Designing a nanobody against a PemK/MazF family toxin

The target is a PemK/MazF family toxin from a type II toxin-antitoxin system of Neglectibacter timonensis.

Target sequence, which may be one domain of the protein: MIDVTIQTGDMYWCDLGAGGDSDKIRKMRPVIVVKCEQNSTLAHVVPLTGNPHKPRNLRHITIMGYGLHKPSTTLIEQVCLVEKASLNGRIGSIRGTEELEQILTCLAQYFSPDAA

Starting nanobody sequence: QVQLVESGGGSVQAGGSLRLSCAASGYISSITDMAWFRQAPGKGDERVAVISLSSGITNYADSVKGRFTISQDNAKNTVYLQMNSLKPEDTALYYCASFWELGDGGYLMNWGQGTQVTVSS

The site spans target strands carrying Trp13 and the stretches Ile25 to Pro30 and Asn88 to Ile91, along with loops carrying Asn51 and Gly67 to Lys70. The nanobody meets it with both its CDR loops and its framework. Numbering runs sequentially along each chain rather than following an antibody scheme.

All structures and binding effects here are computed, not measured. Each trial makes one edit to the binder and is compared with the parent sequence, meaning the best design so far.

Problem: What does Gly106Leu, in CDR3, do to the design?

Solution: Computed binding goes down sharply. Binder Gly106 only grazes target Met28 and Arg29, and with leucine the nanobody can no longer be placed reliably. The loop may need glycine's small size or backbone freedom here.

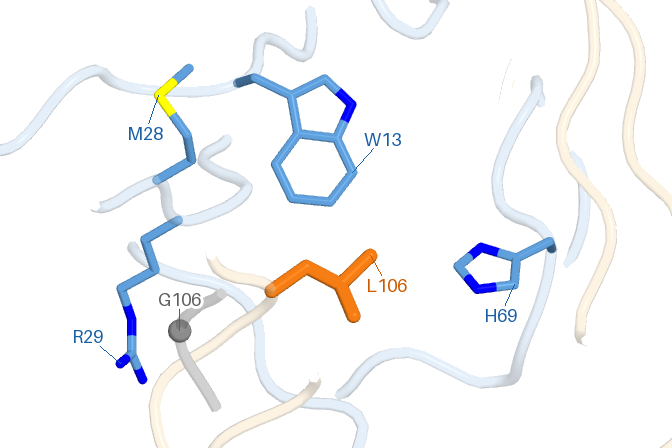
Gly106Leu is laid onto the parent's pose, with the old residue in gray, the new side chain in orange and target Trp13, Met28, Arg29 and His69 in blue. Only one of the repeated predictions is pictured each time, with dashes for its possible hydrogen bonds; a bond that most other predictions lack is treated as absent in the text.

Problem: How does Asn110Trp, further along CDR3, fare?

Solution: It is predicted to be harmless but no help, and is not kept. Asparagine brushes target Lys24 and Ile25, whereas tryptophan rests against Ile25. Meanwhile binder Phe37 leaves target Gly89, and binder Arg47 loses its backbone hydrogen bond with target Arg90, so gain and loss may cancel.

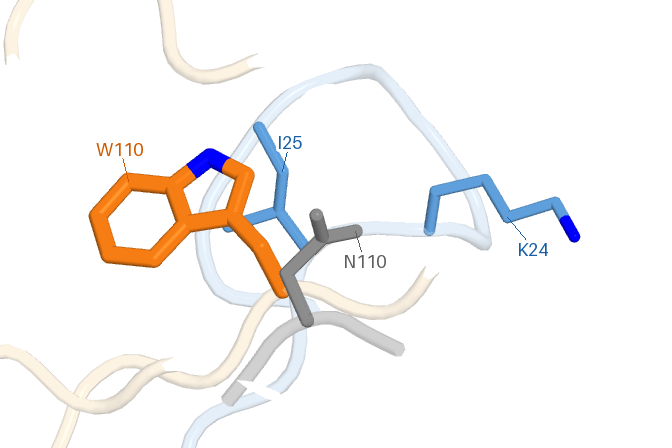
Asn110Trp is shown beside target Lys24 and Ile25.

Problem: What follows from Tyr107Ala in CDR3?

Solution: The variant ranks far lower. Tyrosine lies against target Trp13 and Pro30 while its backbone hydrogen-bonds to that of target Met28. Alanine yields no dependable model of the complex, suggesting that the ring helps seat this stretch of the loop.

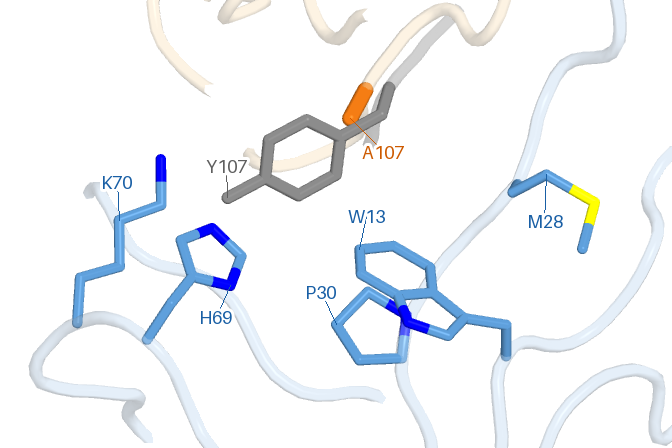
Tyr107Ala is shown with target Trp13, Met28, Pro30, His69 and Lys70.

Problem: What about Tyr107Leu at the same position?

Solution: It underperforms in silico, and its placement on the target is uncertain. Leucine is hydrophobic, but its branched shape is probably a poor substitute for a flat ring against target Trp13 and Pro30.

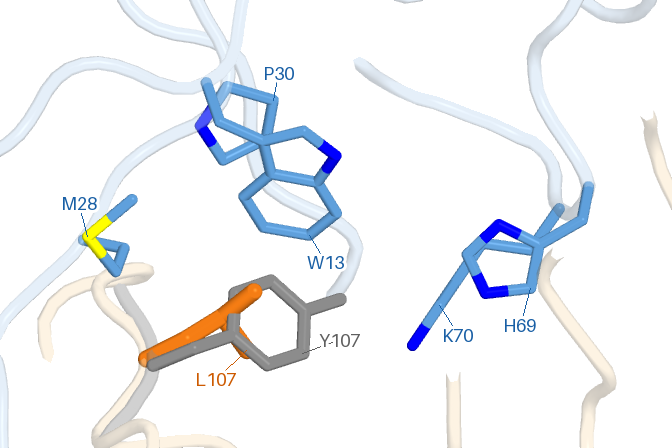
Tyr107Leu appears among target Trp13, Met28, Pro30, His69 and Lys70.

Problem: How does Leu102Arg, in CDR3, compare with the parent sequence?

Solution: The two rank about level, and leucine stays. It has no lasting contact with the target, and arginine only skims target Lys27. A position so little engaged can apparently accept very different chemistry.

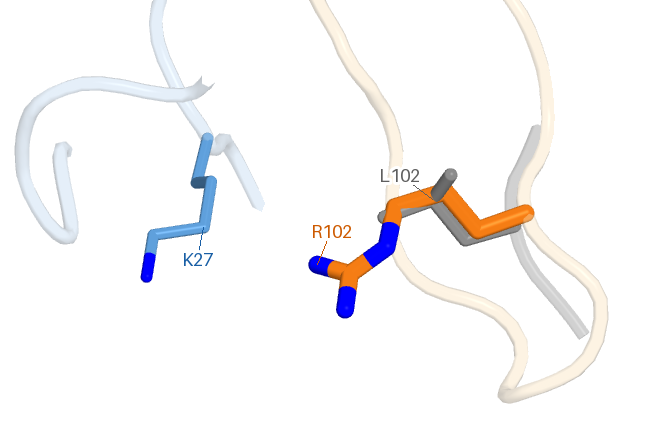
Leu102Arg is shown near target Lys27.

Problem: What is the effect of Asn59Leu in CDR2?

Solution: It is predicted to be harmful. Asparagine sits against target Gly67, Leu68 and His69 and hydrogen-bonds to the backbone of that leucine. The new side chain is similar in size but cannot make such a bond, which may be why no clear binding arrangement emerges.

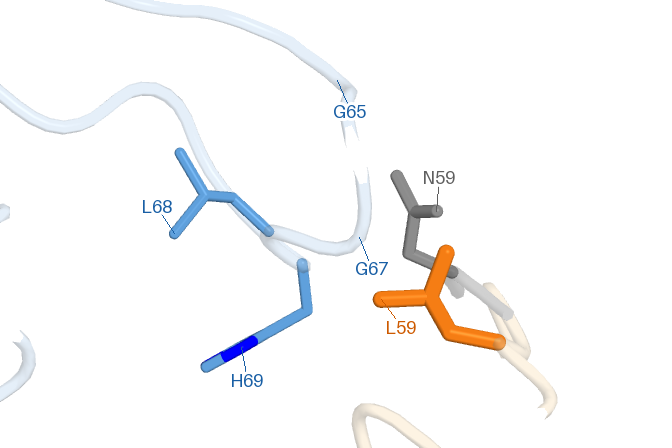
Asn59Leu is shown with target Gly65, Gly67, Leu68 and His69.

Problem: Where does Gly105Phe, in CDR3, rank?

Solution: It ranks lower. Binder Gly105 lightly touches target Arg29, Pro30, Leu48 and Thr49, and the phenylalanine variant has no trustworthy placement. A bulky ring may crowd this close approach or alter the bend of the loop.

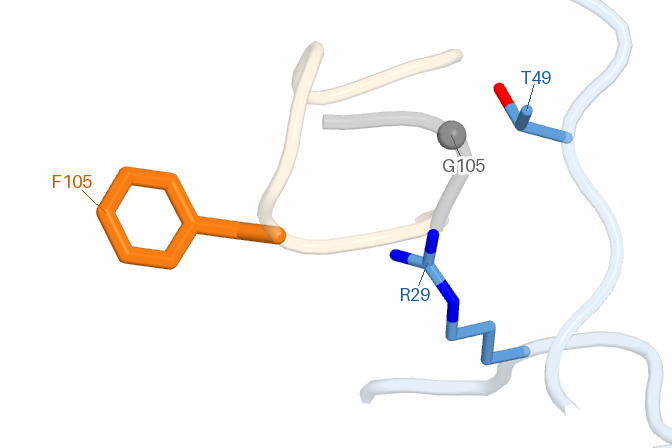
Gly105Phe is laid onto the parent's pose beside target Arg29 and Thr49.

Problem: What happens with Asp104Thr in CDR3?

Solution: Computed binding goes down. Binder Asp104 engages target Arg29 through a salt bridge and a backbone hydrogen bond. With threonine the modelled complex becomes uncertain, plausibly because a neutral side chain cannot complement the arginine's charge.

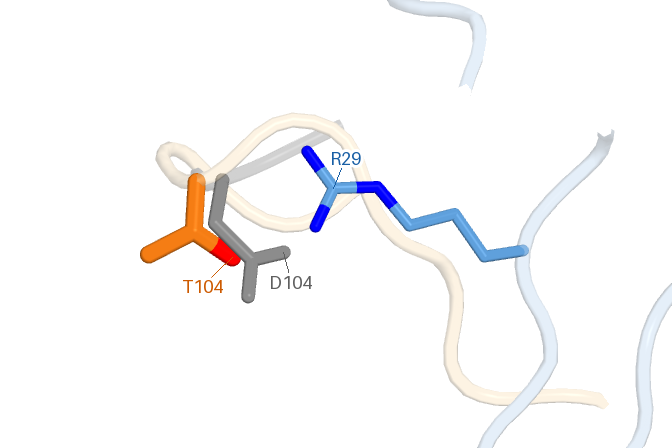
Asp104Thr is shown next to target Arg29.

Problem: How does Asp33His, in CDR1, fare?

Solution: It outperforms the parent sequence in silico and is carried forward. Aspartate touches and hydrogen-bonds to target His69, while histidine keeps only the packing. Elsewhere, binder Tyr107 gains packing and a hydrogen bond with target His69, and binder Met109 reaches target Trp13, although binder Asn59 slips off target Gly67. The benefit may therefore come from how the neighbors settle.

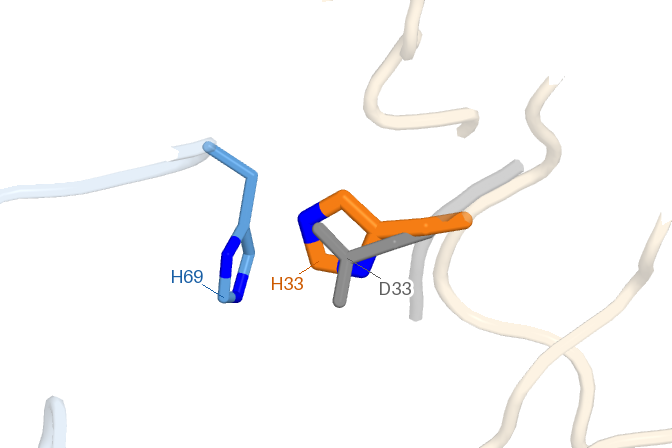
Asp33His is shown beside target His69.

Problem: What does Glu101Leu, in CDR3, do to this parent sequence?

Solution: It is predicted to be very harmful. Glutamate forms a salt bridge with target Lys70 and a hydrogen bond with target Asn51. Leucine's side chain can supply neither, and the variant finds no reliable position, suggesting that these polar links anchor the loop.

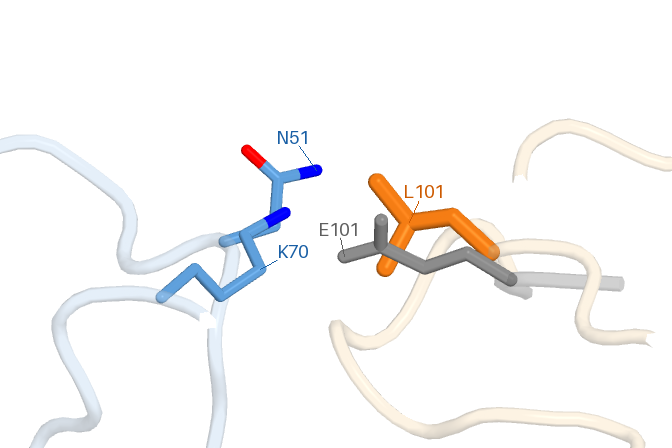
Glu101Leu is shown with target Asn51 and Lys70.

Problem: What comes of Tyr107Trp in CDR3?

Solution: The design ranks lower. Tryptophan preserves the packing with target Trp13 and His69 and the backbone bond with target Met28, but gives up the contact with target Pro30 and the hydrogen bond to target His69. Binder Arg47 and Asn59 also stop packing against target Trp13 and Leu68, respectively. Tyrosine's particular size and hydroxyl seem to matter beyond aromatic character.

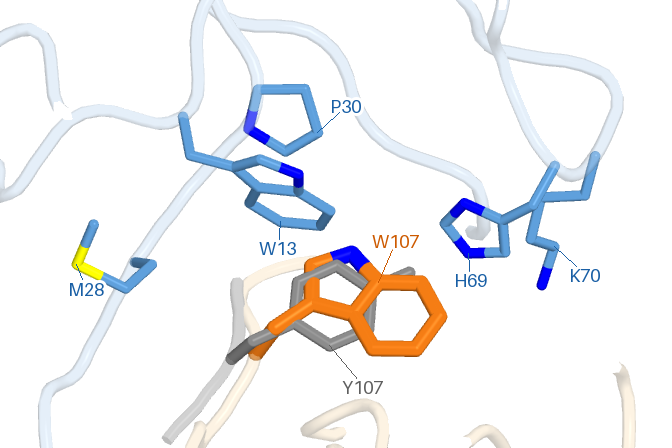
Tyr107Trp appears among target Trp13, Met28, Pro30, His69 and Lys70.

Problem: How does the design respond to Met109His, late in CDR3?

Solution: Its computed binding goes down steeply. Methionine nestles against target Trp13 and Met28, and its backbone pairs with that of target Arg26. Histidine leaves the complex poorly defined, perhaps because it is too polar for this hydrophobic patch.

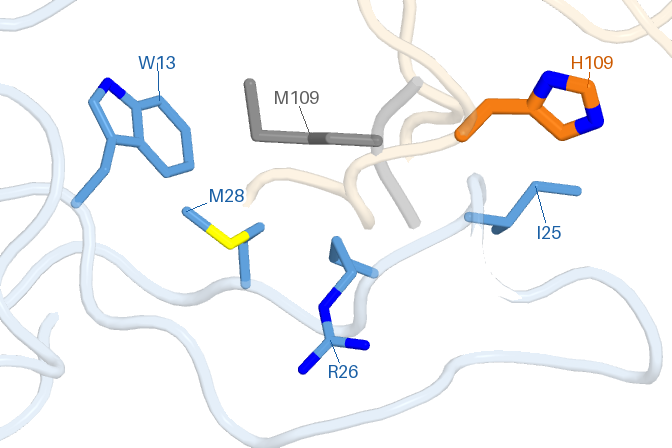
Met109His is laid onto the parent's pose with target Trp13, Ile25, Arg26 and Met28.

Problem: What is the effect of Ser52Asp in CDR2?

Solution: The edit is predicted to be helpful and joins Asp33His in the parent sequence. Neither serine nor aspartate touches the target consistently, so contacts do not explain the gain. Longer-range attraction to a site rich in lysine and arginine is one possibility.

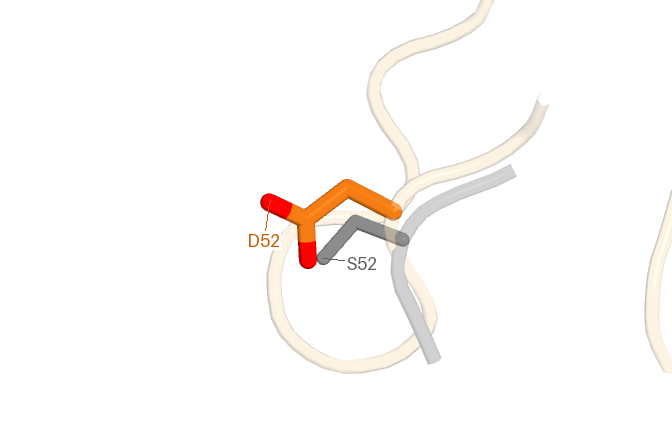
Ser52Asp is shown with no target residue near enough to draw.

Problem: How does Val50Gln, also in CDR2, compare?

Solution: It underperforms in silico. Valine presses against target His69, which glutamine hardly touches. Binder Gly105 gains a backbone hydrogen bond to target Arg29, and binder Trp111 gains backbone pairing and packing with target Lys24. However, binder Glu101, Leu108 and Met109 lose their links to target Asn51, Gly19 and Trp13, respectively. A compact nonpolar side chain seems to suit this spot better.

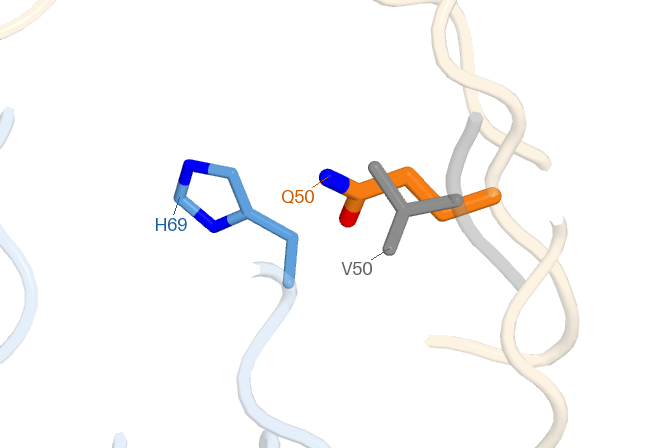
Val50Gln is shown next to target His69.

Problem: Where does Met109Leu, in CDR3, rank?

Solution: It ranks far lower, with no convincing model of the bound state. Being hydrophobic is apparently not enough here. The shorter, branched leucine may fail to span target Trp13 and Met28 as methionine does.

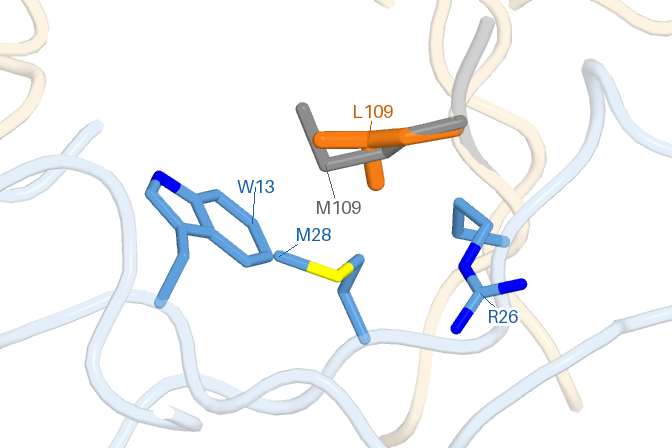
Met109Leu is shown with target Trp13, Arg26 and Met28.

Problem: What follows from Tyr107Met in CDR3?

Solution: The variant underperforms badly in silico and cannot be positioned with confidence. Flexible methionine offers neither the ring that meets target Trp13, Pro30 and His69 nor a hydroxyl for that histidine. Together with the alanine, leucine and tryptophan trials, this points to a specific fit for tyrosine.

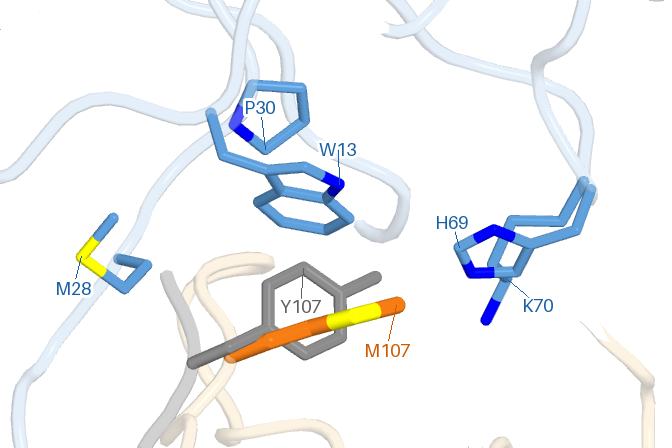
Tyr107Met appears among target Trp13, Met28, Pro30, His69 and Lys70.

Problem: What happens with Asp104Tyr in CDR3?

Solution: Computed binding goes down a long way, and the binding arrangement becomes unclear. Like threonine, tyrosine removes the charge that pairs with target Arg29. Its bulk may also disturb the loop, which would fit the larger penalty.

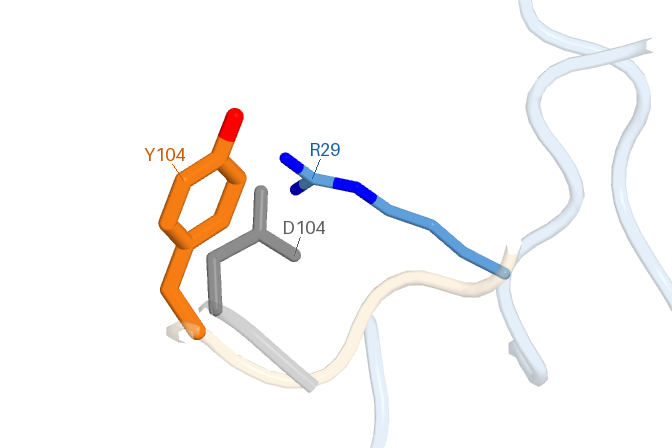
Asp104Tyr is shown beside target Arg29.

Problem: How does Glu101Leu in CDR3 fare now that the parent sequence carries Ser52Asp?

Solution: Once again it ranks far lower and has no dependable placement. The glutamate in the parent sequence still bonds to target Asn51 and Lys70, and the added negative charge in CDR2 apparently cannot stand in for it.

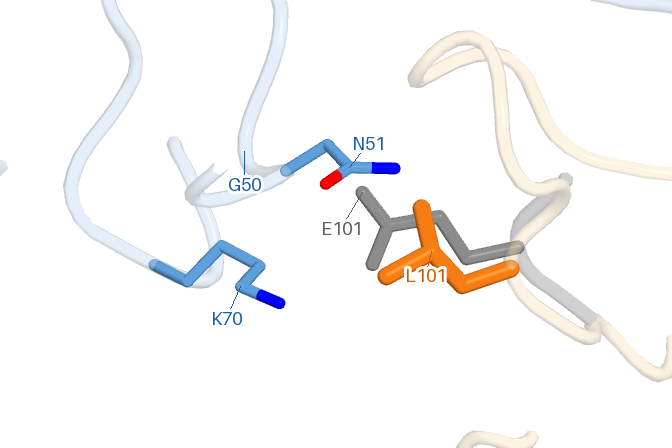
Glu101Leu is shown with target Gly50, Asn51 and Lys70.

Problem: What comes of Met109Phe in CDR3?

Solution: Computed binding goes up sharply, and the edit is kept. Like methionine, phenylalanine lies against target Trp13 and Met28 and pairs its backbone with target Arg26. A large, flat, nonpolar ring may fill this patch better than methionine, histidine or leucine. Elsewhere, binder Asn59 regains target Gly67, binder Phe99 meets target His69, and binder Trp111 forms a backbone bond with target Lys24. The gain comes even though binder Leu108 leaves target Lys27 and binder Asp104 loses its salt bridge and hydrogen bond with target Arg29.

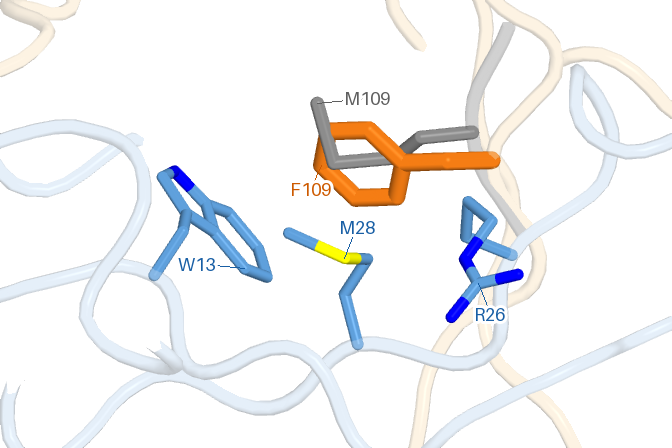
Met109Phe is shown with target Trp13, Arg26 and Met28.

The best design overall carries Asp33His, Ser52Asp and Met109Phe. It ranks far higher than the starting nanobody, and its interface is predicted with confidence.

Final sequence: QVQLVESGGGSVQAGGSLRLSCAASGYISSITHMAWFRQAPGKGDERVAVIDLSSGITNYADSVKGRFTISQDNAKNTVYLQMNSLKPEDTALYYCASFWELGDGGYLFNWGQGTQVTVSS

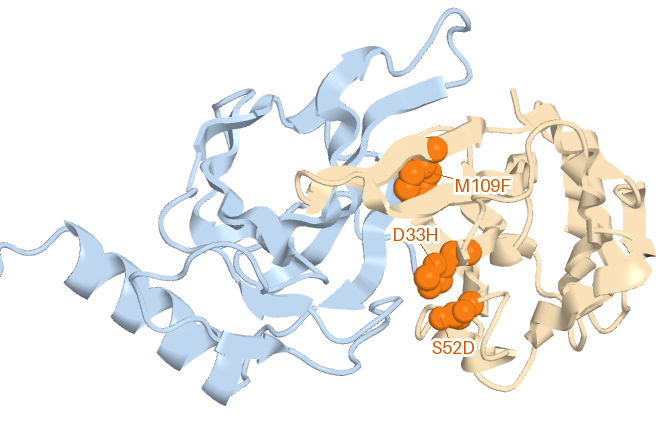
The whole final complex is shown with the target in pale blue, the binder in pale orange and the side chains that differ from the start as orange spheres.

The predictions favor a binder that gathers aromatic rings around target Trp13 and His69. Binder position 107 does best with tyrosine, which both packs and hydrogen-bonds, and position 109 with phenylalanine, alongside binder Phe37 and Phe99. Facing the target loop around His69, the preferred binder residues are histidine at 33, compact valine at 50 and hydrogen-bonding asparagine at 59. Backbone pairing completes the modelled interface, joining binder positions 107, 109 and 111 to target Met28, Arg26 and Lys24, and framework positions 45 and 47 to target Arg90.

The predictions also favor acidic binder residues against this basic site, most clearly Glu101 opposite target Lys70. Aspartate is preferred at 52 without steady contact, and at 104 over the replacements tried, although its salt bridge is absent from the final model. They argue against bulky replacements for binder Gly105 and Gly106, leucine in place of the polar residues at 59 and 101, histidine or leucine at 109, and giving up the tyrosine at 107.